The target is an RCK C-terminal domain-containing protein.

Target sequence: MGVDVAVSTPRLMSALVEEAVSVGDLVRLLRFSHGDANLVELTLPEESALAGTQVGDVQWPQDTSLVTIIRGTRVLTPTREDSLEAGDELLFVAAQAREEQLEDLLSVRKES

Starting minibinder sequence: SPIDEEFEKIYEKVKKKAEGEERMAIFATVVYNVFLKFKNSGPDAEGIIKELIEVLKEIYEELQ

Computed backbone of the complex, before any changes:
């Protein structure tokens, strides 16, 4: 299920950075008791329709918030004007009920 | 708010202690970014911020 904060905070973050090449799969980093929400990571696929769009132009699902972009060795605090790039590790606080919508959004392909 | 101030206080300790520990500094930054989304959001966000404080305390203890 979600990852217990006490058990794996530094090891999970290290492993997740290495696992960031697991494109399209949602990884839950932390589970919050309030709001039935999780801190989750999804890596933007190369073919995603979102590659090249600005954060502020994306129709994010309700009850989700993009909190960090990890781009290679850079850790970015997103602004509305930042453009998403393929391979970005996107970190969200998201209601658990919205996680599938978020996965689907990131998986939409440019041609379709 | 008092909870926001408590978060900032522990965050500064963690940030300083994590100098030279790149992965821990990254995770502390992620925690701070979550805090920024929820600070000043009313009583419902207080619980999330308290959980973030506990995360930072655990990071700090790991860095000992």
């Amino acid at each position: 299920m979600g990852v217990d904060v006490a058990v794996s905070t530094p090891r999970l973050m290290s492993a997740l950075v290495e696992e960031a090449v697991s494109v399209g799969d949602l990884v839950r980093l932390l589970r919050f008791s309030h709001g039935d929400a999780n801190l989750v990571e999804l890596t933007l696929p190369e073919e995603s329709a979102l590659a090249g769009t600005q954060v502020g132009d994306v129709q994010w699902p309700q009850d989700t918030s993009l909190v960090t972009i990890i781009r290679g060795t850079r850790v970015l605090t997103p602004t509305r004007e930042d453009s998403l790039e393929a391979g970005d590790e996107l970190l969200f606080v998201a209601a658990q009920a919205r996680e599938e919508q978020l996965e689907d959004l990131l998986s939409v392909r440019k041609e379709s | 708010s008092p909870i926001d101030e408590e978060f900032e206080k522990i965050y500064e300790k963690v940030k300083k202690k994590a100098e030279g520990e790149e992965r821990m500094a990254i995770f502390a930054t992620v925690v701070y970014n979550v805090f920024l989304k929820f600070k000043n959001s009313g009583p419902d966000a207080e619980g999330i911020i308290k959980e973030l404080i506990e995360v930072l305390k655990e990071i700090y203890e790991e860095l000992q």

Every statement about binding is a prediction from a modelled interface, with structures and outcomes computed rather than measured.

## Round 1

The binder edits are N to Y at position 33 and D to H at position 44. N33, on helix 2, hydrogen-bonds to the target's T68, T77 and V67 backbone, while D44 is a loop residue without stable contacts. Predicted affinity following these edits turns out lower. The variant has no reliable bound pose, possibly because tyrosine is too bulky for the asparagine's polar niche. The starting design remains the template, on which each new round builds.

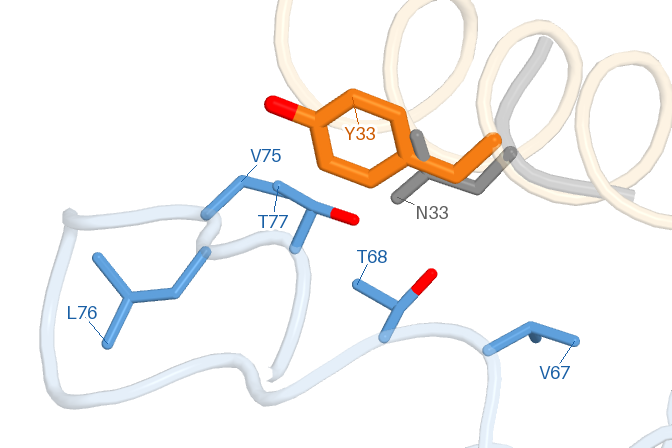
N to Y at position 33 near target V67, T68 and T77, with the old side chain gray, the new one orange and target residues blue. Throughout, dashed lines are the polar contacts of just the one model drawn; the text counts only contacts that most of the models share.

## Round 2

The edits are K to R at position 37 and E to D at position 58. K37 lies against target V67 and hydrogen-bonds to the L66 backbone; E58, on helix 3, grazes target V5 and T9. What happens to predicted binding is that it stays about the same. R37 keeps V67 and bonds to target S65 instead, seemingly an even trade, while D58 makes no lasting contact. Neither edit is kept.

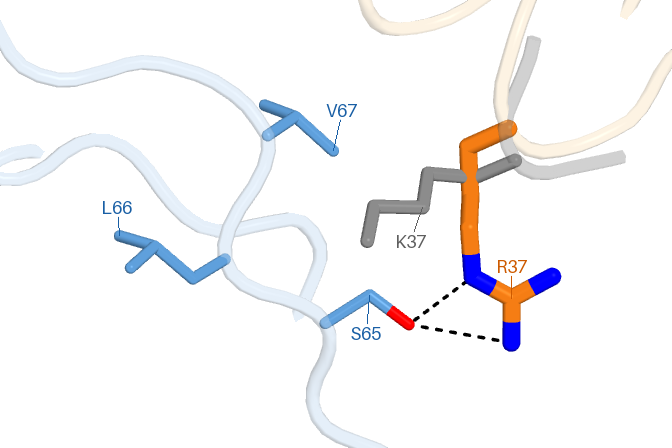
K to R at position 37, beside target S65, L66 and V67.

## Round 3

This round changes V to I at position 55 and E to A at position 62. V55 has no stable contact, and E62 rests on target P10. Modelled with the target, the variant is seemingly no different as a binder. I55 reaches target L30 while A62 loses P10, so the effects may be small or may cancel. The template stands.

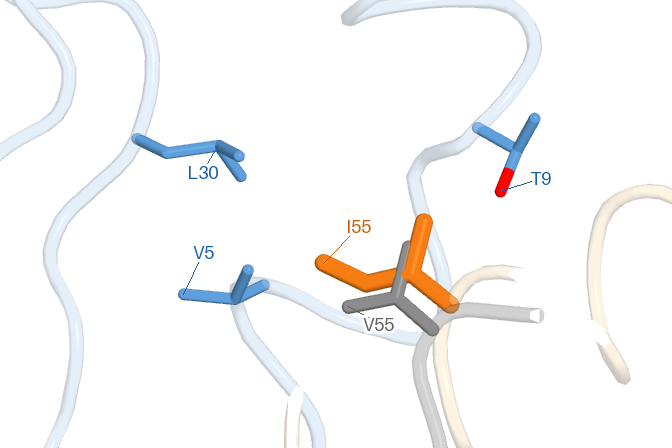
V to I at position 55, near target V5, T9 and L30.

## Round 4

The edits are V to T at position 55 and E to L at position 58, where only E58 brushes the target. For this binder, the pair is predicted to be roughly binding-neutral. T55 meets target L30, but L58 finds no stable partner, suggesting that hydrophobicity alone is not enough there. Neither is kept.

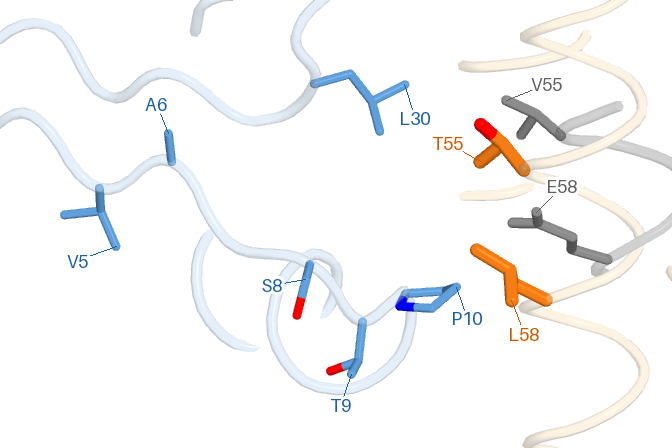
V to T at position 55 and E to L at position 58, near target V5, T9, P10 and L30.

## Round 5

The edits are F to M at position 27 and K to E at position 50. F27 sits against target T9, M13 and L30, and K50 has no steady partner. Predicted affinity turns out essentially unchanged. M27 contacts target L12 and M13, and E50 stays free, so this hydrophobic patch apparently does not require a ring. The template is unchanged.

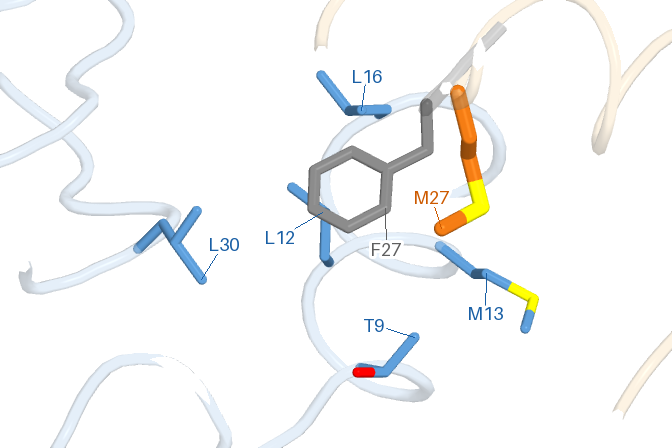
F to M at position 27, among target T9, L12, M13 and L30.

## Round 6

This round changes N to L at position 33, which bonds to target V67, T68 and T77, and E to V at position 58, which skims V5 and T9. What happens to modelled binding is that it goes down. No dependable pose emerges, and both edits are dropped. Leucine is close to asparagine in size but has no polar side-chain group, so together with round 1 this suggests that the amide matters, although neither round isolates it.

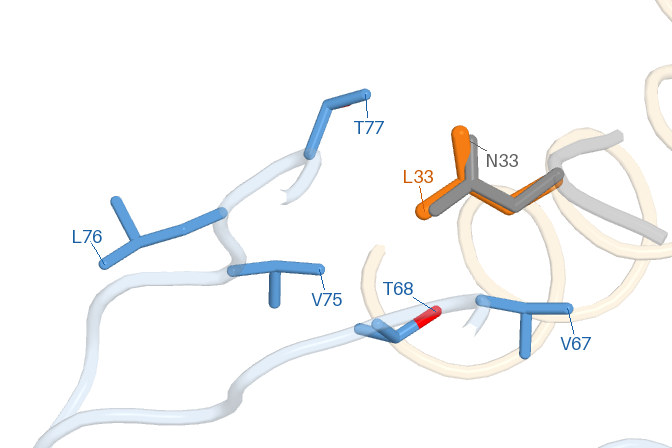
N to L at position 33, near target V67, T68 and T77.

## Round 7

The edits are K to H at position 37 and E to F at position 58. K37 touches target V67 and the L66 backbone, and E58 only just reaches V5 and T9. The modelled variant is seemingly a stronger binder, and becomes the template. H37 hydrogen-bonds to target S65 and lies against V67 and V93, while F58 covers T9 and P10. Binder V34 shifts from target V67 to L39, and N33 loses its bond to T77. Both rings plausibly bury more nonpolar surface, but their contributions cannot be separated.

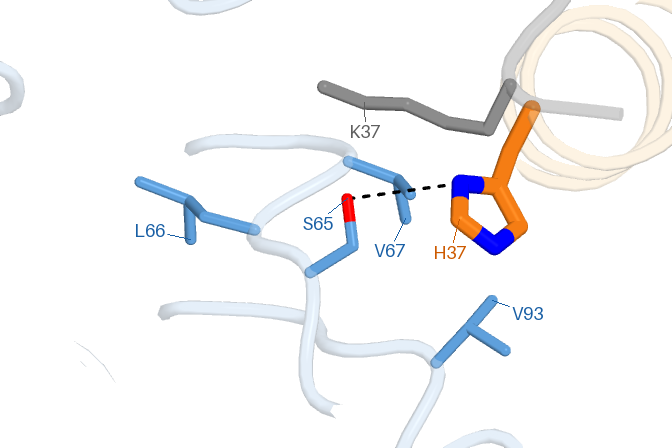
K to H at position 37, beside target S65, V67 and V93.

## Round 8

The edits are T to E at position 29, which rests on target V75, and I to F at position 48, which contacts target F32 and H34. For this binder, the pair is predicted to help binding, and both are carried forward. E29 and F48 keep the same partners, while binder N33 regains target T77 but loses its bonds to V67 and T68. A ring may fit the target's aromatic loop more snugly, though the contacts do not clearly explain the gain.

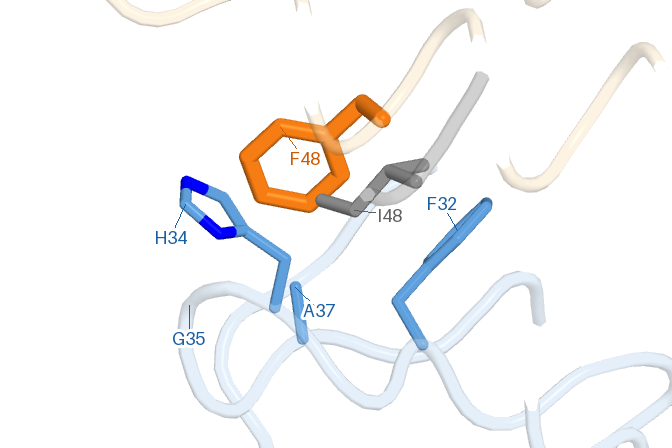
I to F at position 48, near target F32, H34, G35 and A37.

## Round 9

This round changes E to F at position 22 and F to L at position 38. E22, in a loop, brushes target T73; F38 sits on target F32 and V93. Predicted affinity turns out far lower. F22 settles on T73, but L38 holds neither former partner, and binder V34 and H37 lose target L39 and V93 respectively. Leucine is probably too short to bridge this patch and support its neighbours. The template stands.

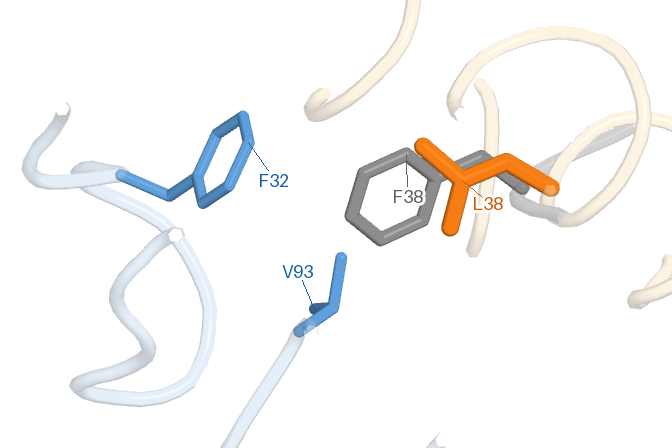
F to L at position 38, near target F32 and V93.

## Round 10

The edits are F to A at position 27 and F to I at position 48. F27 now contacts target L12 and L16, and F48 contacts F32 and H34. What happens to predicted binding is that it stays roughly put. A27 hardly reaches L16 and I48 keeps only F32, but binder V30, N33 and E54 pick up target L16, T68 and V5 respectively. That resettling may offset the loss of two rings. Neither edit is kept.

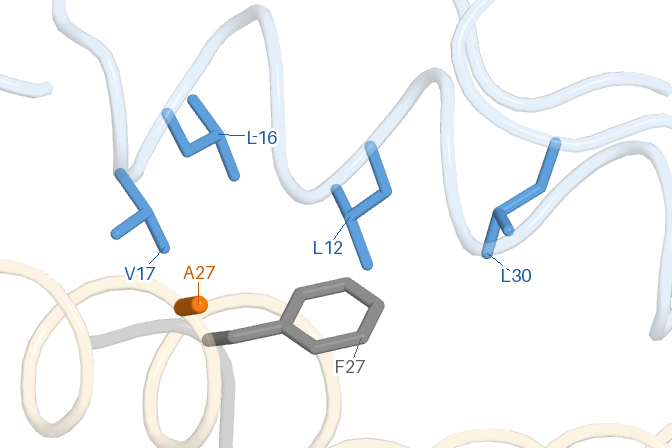
F to A at position 27, near target L12, L16, V17 and L30.

## Round 11

The edits are E to N at position 29, against target V75, and E to A at position 51. E51 lies along target F32 and S33 and hydrogen-bonds to the backbone of S33 and H34. In the model, the variant is seemingly a much weaker binder, and is set aside. N29 still touches V75, whereas A51 retains only F32. The likely cause is losing the carboxylate, a good acceptor for a loop's exposed backbone NH groups.

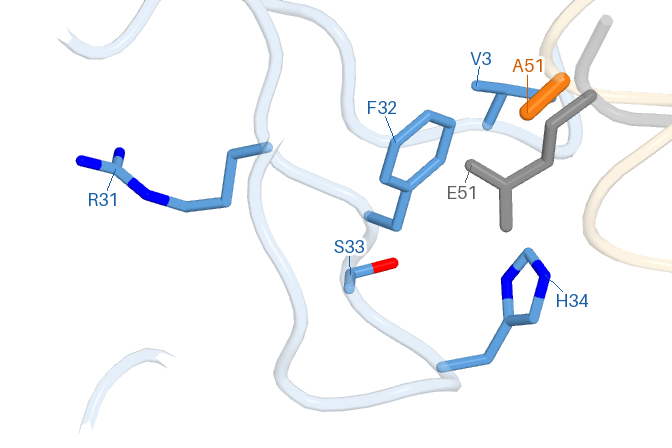
E to A at position 51, beside target F32, S33 and H34.

## Round 12

This round changes E to W at position 22, which grazes target T73, and I to V at position 26, which lies on target V75. For this binder, the pair is predicted to hinder binding, and is dropped. W22 rests on T73, and V26 touches target V17 as well as V75, so the contacts do not explain the decline. As in round 9, an aromatic at position 22 accompanies a loss and may share the blame.

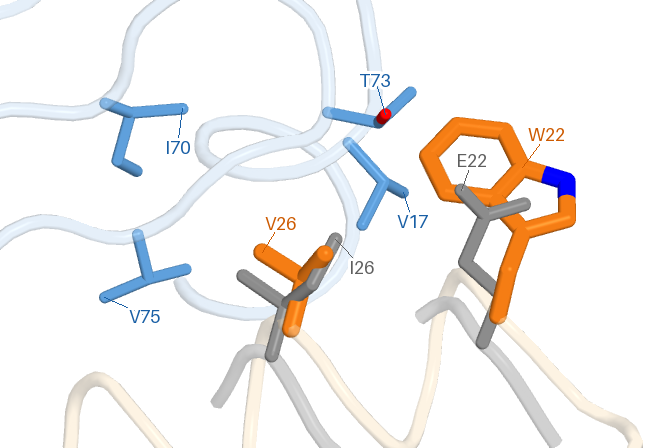
E to W at position 22 and I to V at position 26, near target V17, I70, T73 and V75.

## Round 13

The edits are V to Q at position 34, which contacts target L39, and E to W at position 51, which grips the target's S33 and H34 backbone. Predicted affinity turns out much lower. The model cannot place the variant with confidence, and the template stands. Either edit could be responsible: glutamine puts a polar group on a hydrophobic patch, and tryptophan cannot accept the glutamate's hydrogen bonds.

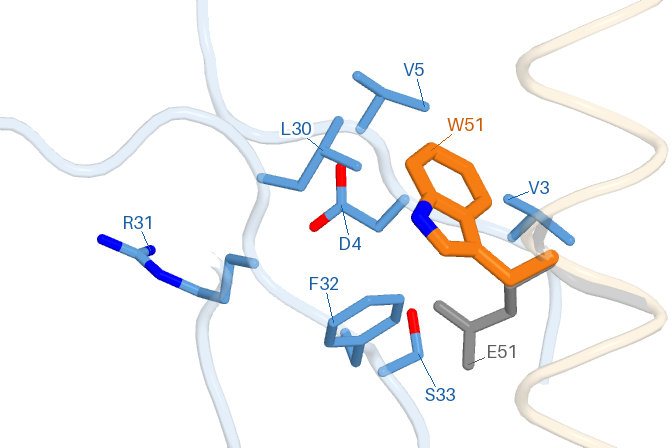
E to W at position 51, laid onto the template's pose near target V3, F32 and S33.

## Round 14

The edits are F to L at position 48 and E to L at position 51, both facing the target loop from F32 to H34. What happens to computed binding is that it falls sharply. There is no trustworthy pose, and both edits are discarded. Since position 48 tolerates isoleucine in round 10, and every replacement of E51 accompanies a large loss, the missing glutamate is the likelier cause.

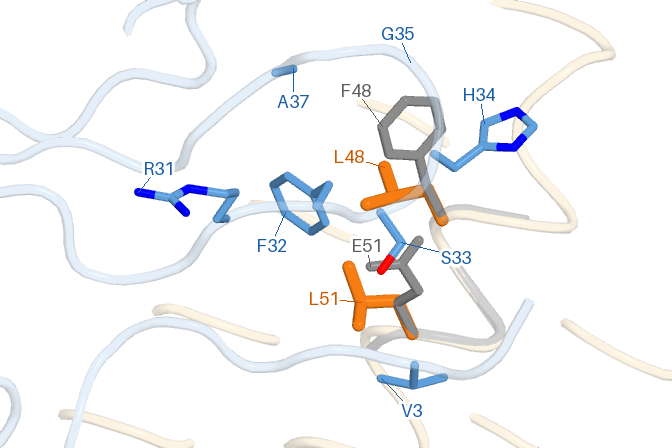
F to L at position 48 and E to L at position 51, laid onto the template's pose near target F32, S33 and H34.

## Round 15

This round changes F to P at position 27, which touches target L12 and L16, and P to A at position 43, a loop site without steady contacts. The modelled variant is seemingly a stronger binder, and becomes the template. P27 nestles against target M13 and L16, while A43 stays free. Binder V30, N33 and F48 gain target L16, T68 and A37 respectively. Proline's compact ring may let helix 2 seat more closely while keeping contacts that alanine barely makes, though the loop edit could also contribute.

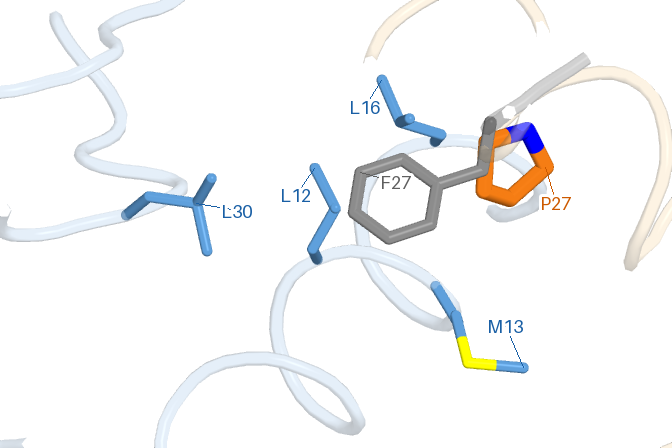
F to P at position 27, near target L12, M13 and L16.

## Round 16

The edits are M to F at position 24 and E to Y at position 62, both touching target M13. For this binder, the pair is predicted to be about binding-neutral. Both rings stay on M13, and binder I26 gains target T73. Extra bulk around an already contacted methionine apparently adds little, and neither edit is kept.

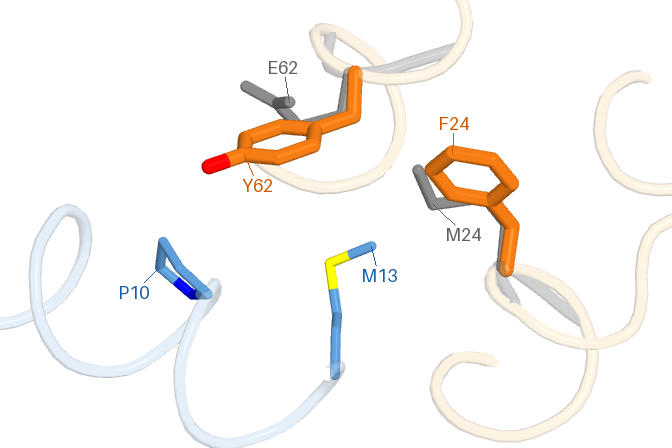
M to F at position 24 and E to Y at position 62, near target P10 and M13.

## Round 17

The single edit is I to Q at position 10, on helix 1, with no stable target contact. Predicted affinity turns out higher, and the variant becomes the template. Q10 makes no contact either, but binder R23 now hydrogen-bonds to the backbone of target L16 and V17 and lies against E19. Binder M24 loses target M13, and F48 loses A37. The effect is presumably indirect, perhaps a shift in how the binder's helices pack.

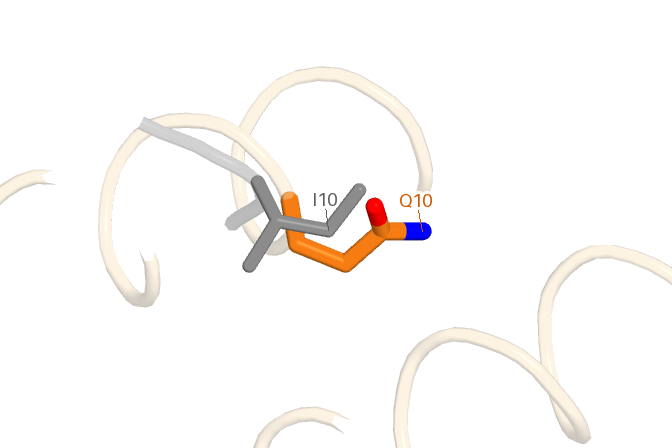
I to Q at position 10, with no target residue close enough to be drawn.

## Round 18

The edits are P to L at position 27, which contacts target M13, L16 and V17, and F to I at position 48, which contacts target F32, H34 and G35. What happens to predicted binding is that it goes down. L27 touches L12 and V17, and I48 loses G35. Despite some new packing, binder R23, N33 and E51 lose hydrogen bonds to target V17, T77 and H34 respectively. The pair may shift the binder away from its polar anchors. The template stands.

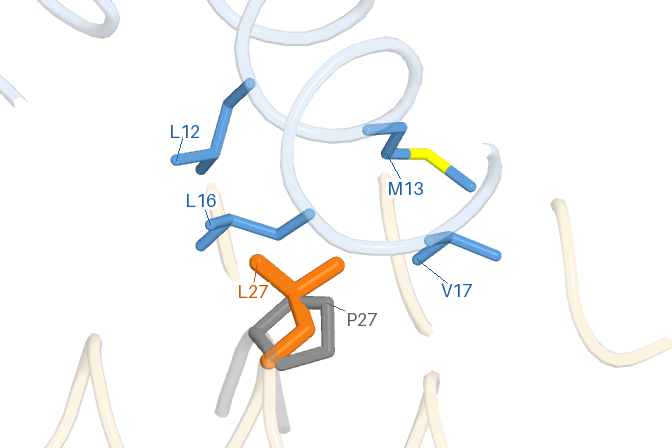
P to L at position 27, near target L12, M13, L16 and V17.

## Round 19

The edits are E to D at position 29, on target V75, and V to I at position 55, now on target L30. The modelled variant is seemingly a weaker binder, and is not kept. D29 retains V75 and I55 adds target V5, but binder F48 loses target G35 and E51 loses its bond to the H34 backbone. Isoleucine is tolerated in round 3, so either it crowds this later template or the shorter aspartate is at fault.

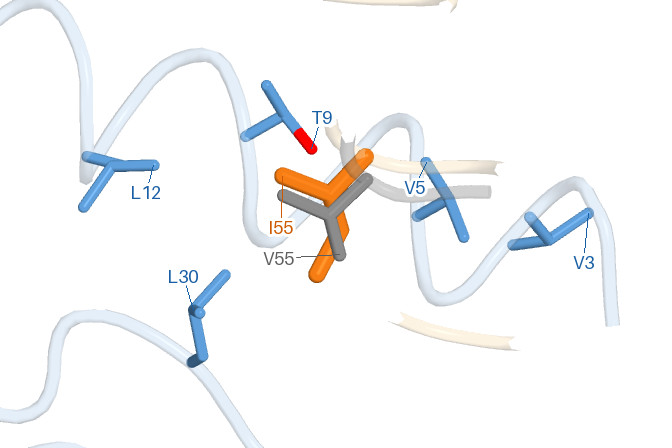
V to I at position 55, near target V3, V5, T9 and L30.

## The final design and what the target wants

The best design comes from round 17. It carries Q10, P27, E29, H37, A43, F48 and F58, has a confidently modelled interface, and is predicted to bind far better than the start.

Final sequence: SPIDEEFEKQYEKVKKKAEGEERMAIPAEVVYNVFLHFKNSGADAEGFIKELIEVLKFIYEELQ

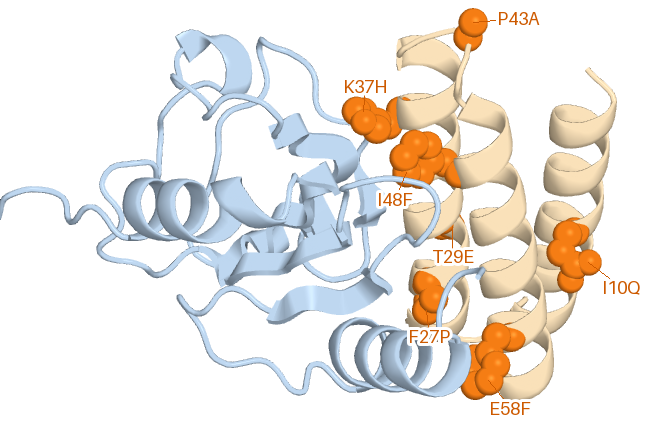
The final complex, with the target pale blue, the binder pale orange and side chains that differ from the start as orange spheres.

The predictions favor a hydrophobic face on helices 2 and 3, held by a few polar anchors. Binder E51 supplies a carboxylate to the target's S33 and H34 backbone, and N33 an amide to target T68 and T77. Binder R23, never edited, bonds to the target backbone and forms salt bridges with E19 and E89.

Between these anchors, the models favor rings at binder positions 38 and 48 around target F32, histidine at 37 on V67 and V93, and phenylalanine at 58 on V5 and T9. Binder I26, V30 and V34 provide aliphatic packing, and E29 lies on target V75. Position 27 tolerates several nonpolar side chains, with proline in the best design. Away from the interface, glutamine is favored at position 10.

The predictions argue against replacing E51 or N33 and against shrinking F38. They also count, less clearly, against aromatics at position 22, a polar residue at 34 and shortening E29. These cautions all come from paired edits, so each remains an inference.